# Mutating a minibinder against Cys-tRNA(Pro)/Cys-tRNA(Cys) deacylase

The target is Cys-tRNA(Pro)/Cys-tRNA(Cys) deacylase from Pseudoalteromonas.

Target sequence: MTPAVTLLEKHKHAYELLSFSHDPQADNYGQEVVAKLSLDCESVFKTLVLKTANNDYVVAITTVNRTVDTKALAKLVGCKKVAMASASEVERITGYVLGGVSPFAQKKRLPTFVYQSALQQPRIYVSAGKRGVELAIAPDVLAQLLPVKFGAF

Starting binder sequence: QDEALDFWEEGGVYSARASDGTLLELWAVGDYVQLRLSPANSRHSRTLAADPDDLDDELDDFLDFVDSRRYRRYFRRFLRRARRRGPRLLRRRR

Structure prediction before any mutation:
């Protein structure tokens, strides 16, 4: 089991764990998840790490079919500019491998911004911390376990 | 030990329940089969989405991940029945 699953069990949250055979040659992991698990793309979320000009880190959670509007995110964060953190920064900061970043049980507790469409979903899908393994949860679990602000970005 | 499994089909979902209350479910979606494991009185479940041509290998990896010899026995018996009387995707390998 992954640290993310262990955290959910510790706090007694309901979840579904979904597995599929991940193709390491796939061009787009988010599209692979949607296709292989037969999900609505609006319900599948990716976890990204961004960095401010002051080298502070934030987490952004948005649907796999969206690109982060970094200007809008910077405004929500309260800073002038944010940019994607490097792969090595993401792995060091979160403790996960890139493409398998779970919002749960990261090494550091970071300010977390969730695209507001999550609130319209009865269940969302996020990485369990391993490529090919996803967690289905009610979206309010994010707010219960993480320092979350919902918004448009 | 011999774990008894009920087995039934309803609305295209093939199900079995073990004597300990564990629920196994299987259904076809497009070209894939989905298998779900729900332990009794648990707030969680585990699902594998597998290509039917690779099902045995994918199931083996899945069962290693969930780390239970009991669930291996349940799935072995369940799939034996499903390969005979389950969705067409699984029966094509006869």
């Amino acid at each position: 089991m992954t640290p993310a699953v262990t955290l959910l069990e510790k706090h007694k949250h309901a979840y579904e764990l979904l597995s599929f055979s991940h193709d390491p040659q796939a061009d787009n992991y988010g599209q692979e998840v949607v296709a292989k698990l037969s999900l609505d793309c609006e319900s599948v979320f990716k976890t990204l790490v961004l960095k401010t000009a002051n080298n502070d880190y934030v987490v952004a959670i948005t649907t796999v079919n969206r690109t982060v509007d970094t200007k809008a995110l910077a405004k929500l964060v309260g800073c002038k500019k944010v940019a994607m953190a490097s792969a090595s920064e993401v792995e060091r900061i979160t403790g996960y491998v890139l493409g398998g970043v779970s919002p749960f049980a990261q090494k550091k507790r970071l300010p977390t911004f969730v695209y507001q469409s999550a609130l319209q979903q009865p269940r969302i899908y996020v990485s369990a911390g391993k490529r090919g393994v996803e967690l289905a949860i009610a979206p309010d679990v994010l707010a219960q376990l993480l320092p979350v602000k919902f918004g448009a970005f | 030990q011999d774990e008894a499994l009920d087995f039934w089909e309803e609305g295209g979902v093939y199900s079995a329940r073990a004597s300990d209350g564990t629920l196994l479910e299987l259904w076809a979606v497009g070209d894939y089969v989905q298998l779900r494991l729900s332990p009794a009185n648990s707030r969680h479940s585990r699902t594998l989405a597998a290509d039917p041509d690779d099902l045995d290998d994918e199931l083996d990896d899945f069962l290693d991940f969930v780390d239970s010899r009991r669930y291996r026995r349940y799935f072995r018996r369940f799939l034996r029945r499903a390969r005979r009387r389950g969705p067409r995707l699984l029966r094509r390998r006869r």

All structures and binding outcomes here are computer predictions, not measurements.

## p.Arg46Gln/p.Leu48Gln

The first design carries p.Arg46Gln/p.Leu48Gln and is predicted to destabilize the complex severely relative to the reference, the best design so far, which for now is the starting binder.

Both positions lie in the binder's fifth strand, which pairs with a target strand. Arg46 forms a salt bridge with target Glu9 and rests against target Leu17, while Leu48 touches target Ser19. The mutant has no reliable binding pose. Glutamine removes a positive charge at one position and a hydrophobic side chain at the other, and either could be responsible.

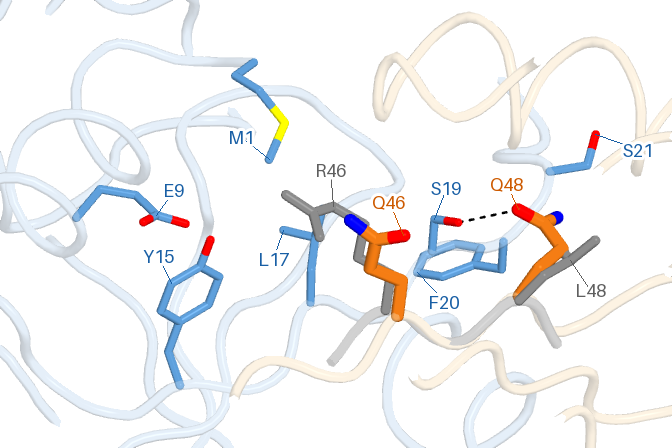
The p.Arg46Gln/p.Leu48Gln sites, with old side chains in gray, new ones in orange and target residues, including Glu9, Leu17 and Ser19, in blue. Throughout, dashed lines are the polar contacts of just the one model drawn; some don't hold up in repeat predictions, and the text doesn't count them.

## p.Arg36Glu

With p.Arg36Glu, in the fourth strand, the design is expected to be a much weaker binder.

Arg36 makes a salt bridge with target Glu16. Glutamate would replace that attraction with repulsion between like charges, a likely reason why the mutant cannot be placed on the target with confidence.

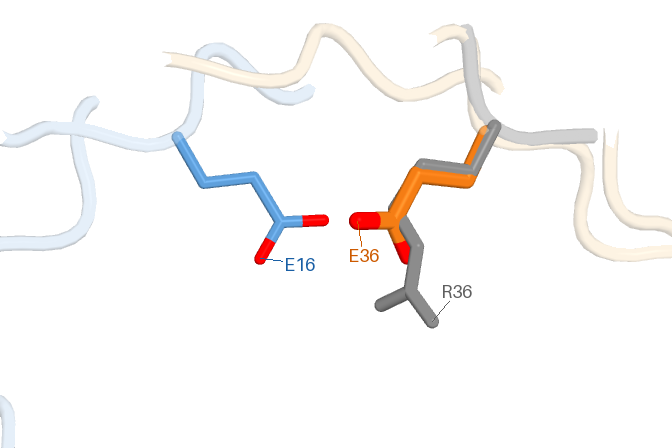
The p.Arg36Glu variant laid onto the reference pose, beside target Glu16.

## p.Gln34Met/p.Glu58Lys

The pair p.Gln34Met/p.Glu58Lys brings a large predicted loss.

Gln34, in the fourth strand, hydrogen-bonds to the backbone of target Leu37, and Glu58, in the first helix, lies against target Ser21. Methionine cannot donate that hydrogen bond, and lysine reverses the charge on the helix. No convincing complex emerges, and this design alone cannot separate the two effects.

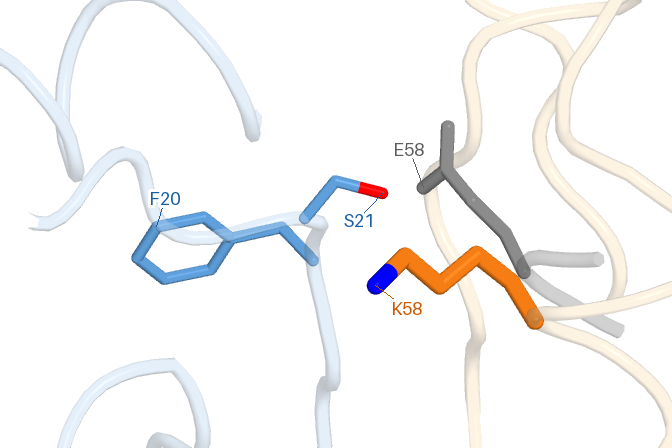
The p.Glu58Lys site with target Phe20 and Ser21.

## p.Val29Arg/p.Ala49Val

Combining p.Val29Arg/p.Ala49Val is predicted to stabilize the complex, and this design becomes the reference.

In the third strand, Arg29 touches target Ser38, as valine did. In the fifth, Val49 keeps alanine's backbone hydrogen bonding with target Ser19 and also reaches target Leu37. Valine suits strands, and its extra methyl groups offer leucine a hydrophobic partner. That may explain the gain, although neither mutation is tested alone. The improvement comes even though binder Gln34 loses its hydrogen bond to target Leu37, and binder Arg43 stops packing against target Lys12 and His13.

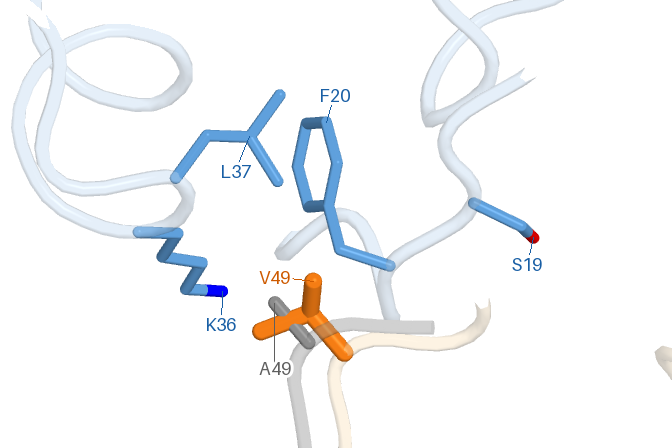
The p.Ala49Val site with target Ser19, Phe20, Lys36 and Leu37.

## p.His44Asn

At the start of the fifth strand, p.His44Asn is predicted to be harmful, so the reference is unchanged.

His44 lies against target Tyr15. Asparagine keeps that contact and adds a hydrogen bond to the tyrosine's backbone. However, binder Arg43 loses its own backbone hydrogen bond with Tyr15, and binder Arg46 no longer touches target Met1. The new bond appears to cost more in neighboring interactions than it contributes.

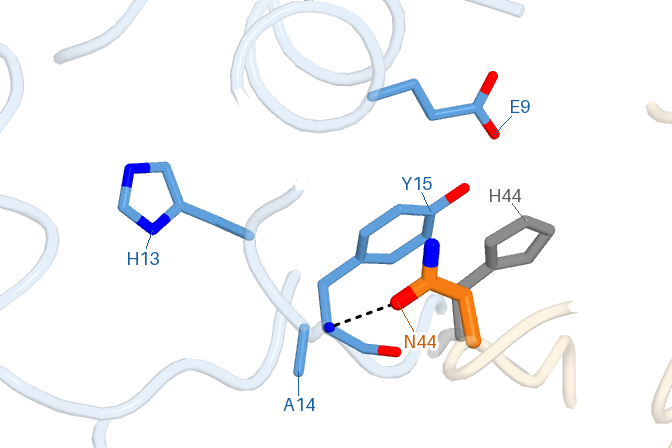
The p.His44Asn site with target Glu9, His13, Ala14 and Tyr15.

## p.Arg29Lys/p.Val49Phe

Next, p.Arg29Lys/p.Val49Phe is predicted to destabilize the complex greatly.

In the reference, Arg29 meets target Ser38, while Val49 pairs with target Ser19 and touches Leu37. The mutant lacks a dependable pose. Phenylalanine may be too bulky for a place that accommodates alanine or valine, disturbing the strand pairing. Lysine keeps the charge at position 29 but has a different shape and fewer hydrogen-bond donors, so it may share the blame.

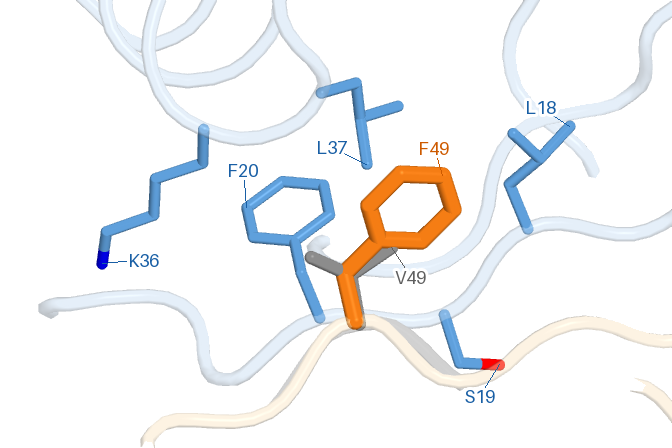
The p.Val49Phe site with target Leu18, Ser19, Phe20, Lys36 and Leu37.

## p.Tyr32Phe/p.Arg36His

A far weaker binder is expected from p.Tyr32Phe/p.Arg36His, both in the fourth strand.

Tyr32 rests on target Lys36, and binder Arg36 pairs with target Glu16. After mutation, the binding arrangement is uncertain. Phenylalanine removes only a hydroxyl, whereas histidine is shorter than arginine and mostly uncharged at neutral pH. Together with the p.Arg36Glu result, this makes loss of the salt bridge the likelier cause, though it is not isolated here.

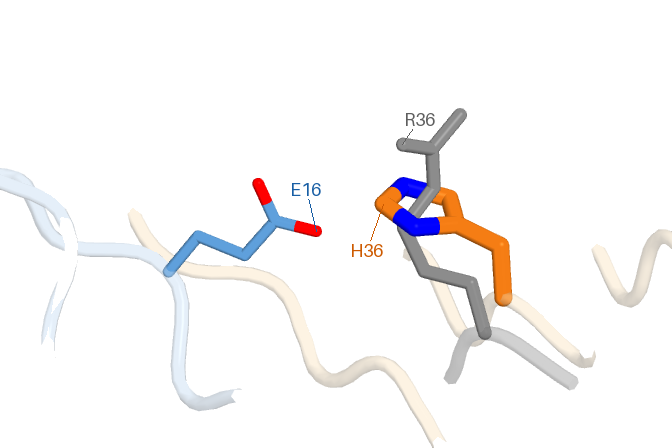
The p.Arg36His site beside target Glu16.

## p.Tyr32Met/p.Arg46Lys

The design with p.Tyr32Met/p.Arg46Lys shows a predicted gain and takes over as the reference.

Met32, in the fourth strand, gives up tyrosine's contact with target Lys36 and finds no lasting replacement, so that contact seems dispensable. In the fifth strand, Lys46 preserves arginine's salt bridge with target Glu9 and its packing against Met1 and Leu17, and adds a hydrogen bond to target Tyr15. Unlike the earlier glutamine, lysine retains a positive charge on a long chain. The added bond is a plausible source of the gain, but the credit belongs to the pair.

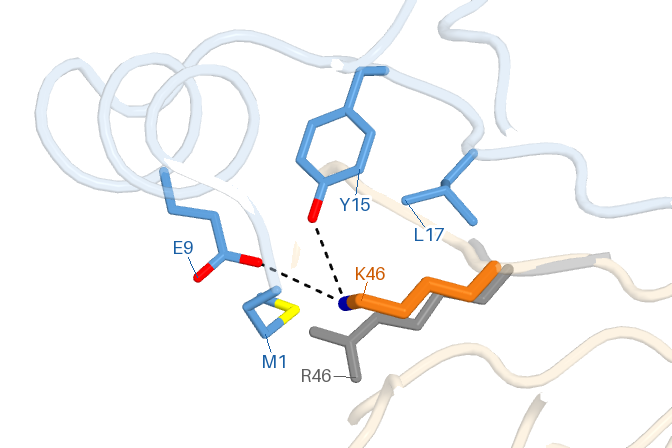
The p.Arg46Lys site with target Met1, Glu9, Tyr15 and Leu17.

## p.Arg43Val/p.Phe62Ser

Introducing p.Arg43Val/p.Phe62Ser is predicted to be very harmful.

Arg43, in the loop before the fifth strand, hydrogen-bonds to the backbone of target Lys12, touches Ala14 and pairs its own backbone with Tyr15. Phe62, in the first helix, covers target Ser19. Valine has no side-chain donor, and serine offers little of phenylalanine's packing surface. No credible pose remains, perhaps because the interface is weakened in separate places at once.

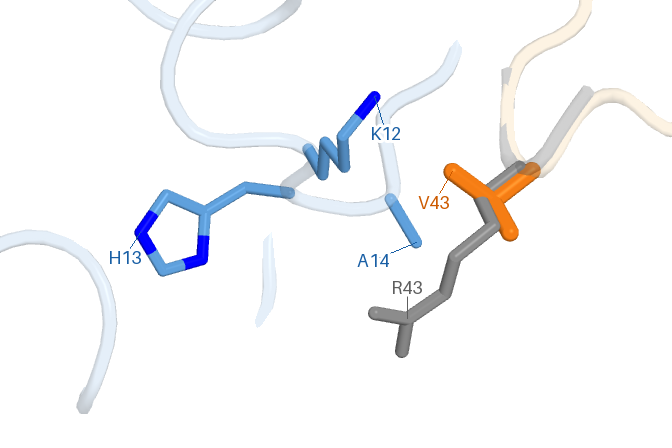
The p.Arg43Val site with target Lys12, His13 and Ala14.

## p.Asp51Pro

The loop mutation p.Asp51Pro is predicted to be harmless but brings no clear benefit, and it is not kept.

Neither aspartate nor proline makes a persistent target contact here, just beyond the fifth strand. The loop apparently tolerates proline's restricted backbone. Binder Glu58 gains a hydrogen bond to target Ser21, without an appreciable change in predicted binding.

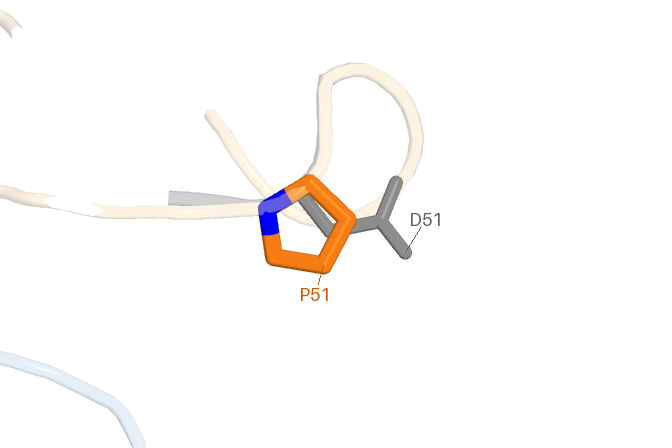
The p.Asp51Pro site, with no target residue close enough to be drawn.

## p.Phe65Val

In the first helix, p.Phe65Val causes a large predicted loss.

In the current reference, Phe65 nestles among target Met1, Thr2, Leu17, Lys130 and Val133, and makes a backbone hydrogen bond with Met1. Valine only grazes Met1 and Leu17, and binder Phe62 also loses contact with target Ser19. Hydrophobicity alone appears insufficient: the side chain probably needs the size and shape to fill this patch and hold the helix against the target.

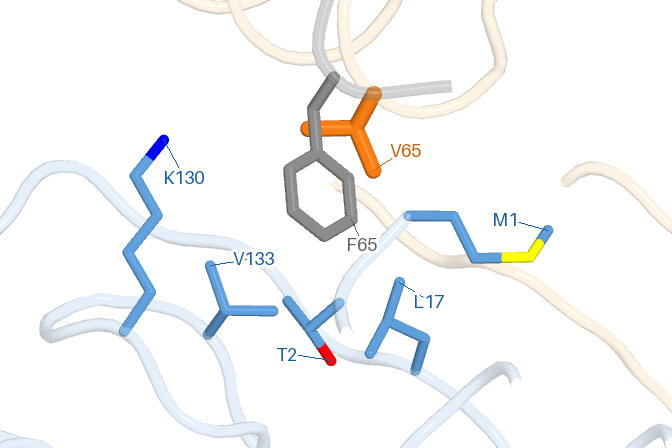
The p.Phe65Val site with target Met1, Thr2, Leu17, Lys130 and Val133.

## p.Arg29Phe/p.Phe65Tyr

The combination p.Arg29Phe/p.Phe65Tyr is expected to make a much weaker binder.

By this stage, third-strand Arg29 hydrogen-bonds to the backbone of target Ser38, which a phenylalanine side chain cannot do. Tyrosine keeps the ring at helix position 65 but adds a hydroxyl that may crowd the largely hydrophobic patch or be buried without a partner. The mutant yields no trustworthy pose, so both explanations remain open.

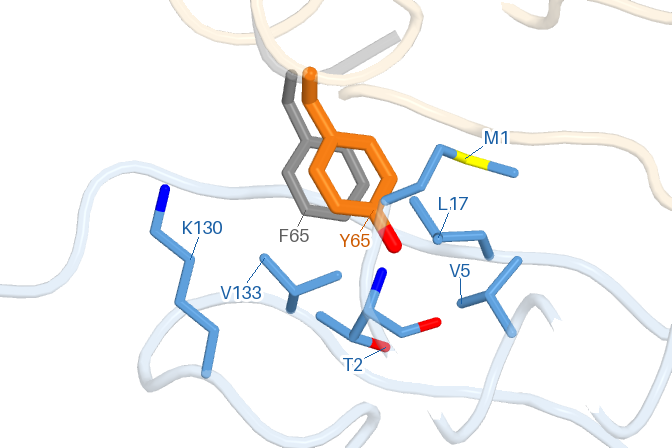
The p.Phe65Tyr variant laid onto the reference pose, with target Met1, Thr2, Val5, Leu17, Lys130 and Val133.

## p.Gln34Met

On its own, p.Gln34Met is predicted to be helpful, and the design becomes the new reference.

Neither Gln34 nor Met34 holds a steady target contact in this background, so direct contacts do not explain the gain. Binder Arg29 acquires a hydrogen bond to the backbone of target Leu37, suggesting an indirect effect of this fourth-strand change.

The result casts suspicion on p.Glu58Lys in the earlier pair. It does not settle the matter, because Gln34 then still had a hydrogen bond to lose.

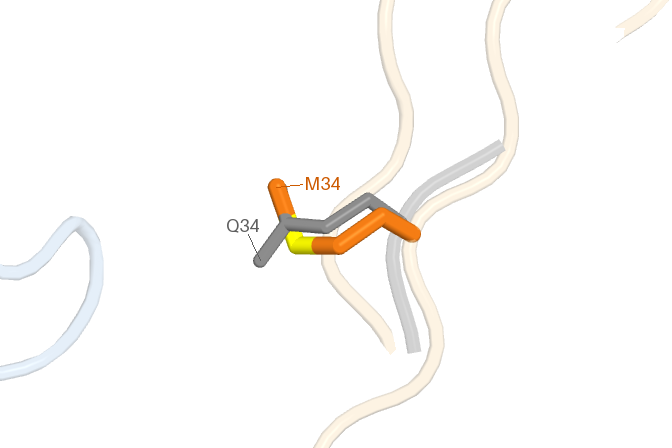
The p.Gln34Met site, with no target residue near enough to be shown.

## p.Leu24Tyr/p.His44Asn

Together, p.Leu24Tyr/p.His44Asn are predicted to destabilize the complex.

Position 24, in the third strand, has no stable target contact with either side chain. In the fifth strand, His44 now lies against target Glu9 and Tyr15. Asn44 again touches Tyr15 and bonds to its backbone, but lets go of Glu9. Binder Arg43 loses its backbone pairing with Tyr15, and binder Lys46 loses both its Glu9 salt bridge and its Tyr15 hydrogen bond. The resemblance to p.His44Asn alone points to asparagine as the main cause.

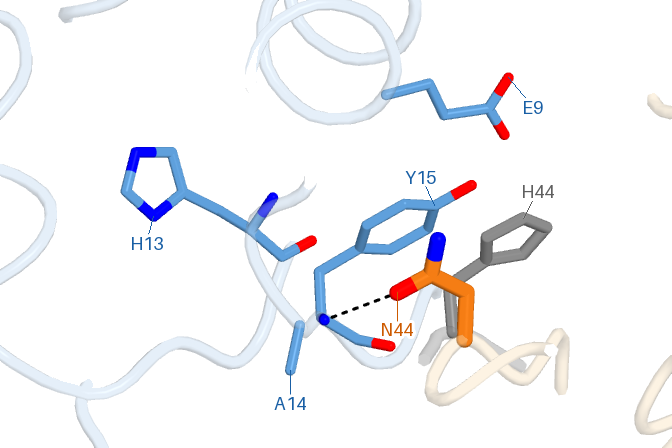
The p.His44Asn site in this design, with target Glu9, His13, Ala14 and Tyr15.

## p.Tyr14Gln

Predicted binding is essentially unchanged by p.Tyr14Gln, and the reference stands.

This second-strand position makes no sustained target contact as either tyrosine or glutamine, which probably explains the tolerance. Binder His44 gains a hydrogen bond to target Tyr15, another case of an extra bond with no clear predicted benefit.

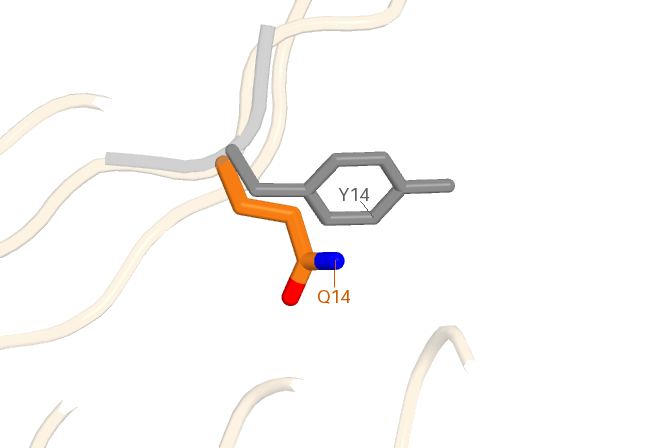
The p.Tyr14Gln site, with no target residue within drawing range.

## The resulting design

The best design carries p.Val29Arg/p.Tyr32Met/p.Gln34Met/p.Arg46Lys/p.Ala49Val. It is expected to be a far stronger binder than the starting sequence, and its interface is modelled with confidence.

Final binder sequence: QDEALDFWEEGGVYSARASDGTLLELWARGDMVMLRLSPANSRHSKTLVADPDDLDDELDDFLDFVDSRRYRRYFRRFLRRARRRGPRLLRRRR

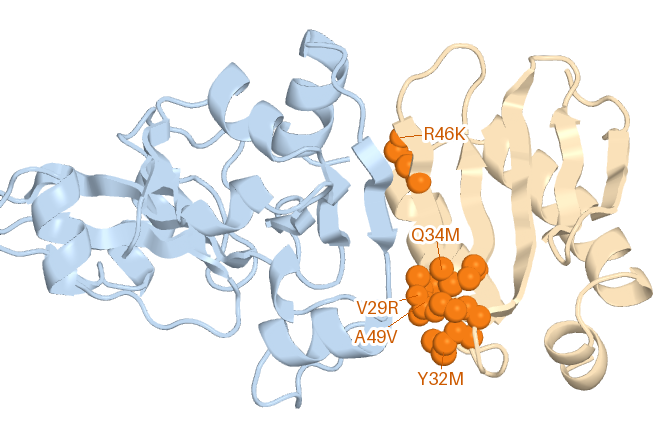
The whole final complex, with the target in pale blue, the binder in pale orange and side chains that differ from the start as orange spheres.

## What this target wants from a binder

The predictions favor a binder strand that pairs along the target's Tyr15, Leu17 and Ser19, using the backbones of binder Arg43, Ser45, Thr47 and Val49. Around it, they favor long, positive side chains facing the target's glutamates: Arg36 opposite Glu16, and Lys46 opposite Glu9, where it also bonds to Tyr15. Histidine is preferred to asparagine at binder position 44, apparently because it preserves the neighboring interactions.

On the helix, binder Phe65 supplies a large nonpolar ring for the patch around target Met1, Leu17 and Val133. Near target Leu37, the favored combination is a compact hydrophobic Val49 and a hydrogen-bonding Arg29. Binder Met32 and Met34 belong to the best design without steadily touching the target, while positions 14 and 51 tolerate the changes tried.

The clearest things to avoid, according to the predictions, are a negative charge at binder position 36, asparagine at 44 and a small side chain at 65. Losing the charge at 46, enlarging 49, adding a hydroxyl at 65, or replacing Arg29, Arg43, Leu48, Glu58 or Phe62 also looks risky, though that evidence comes only from paired mutations.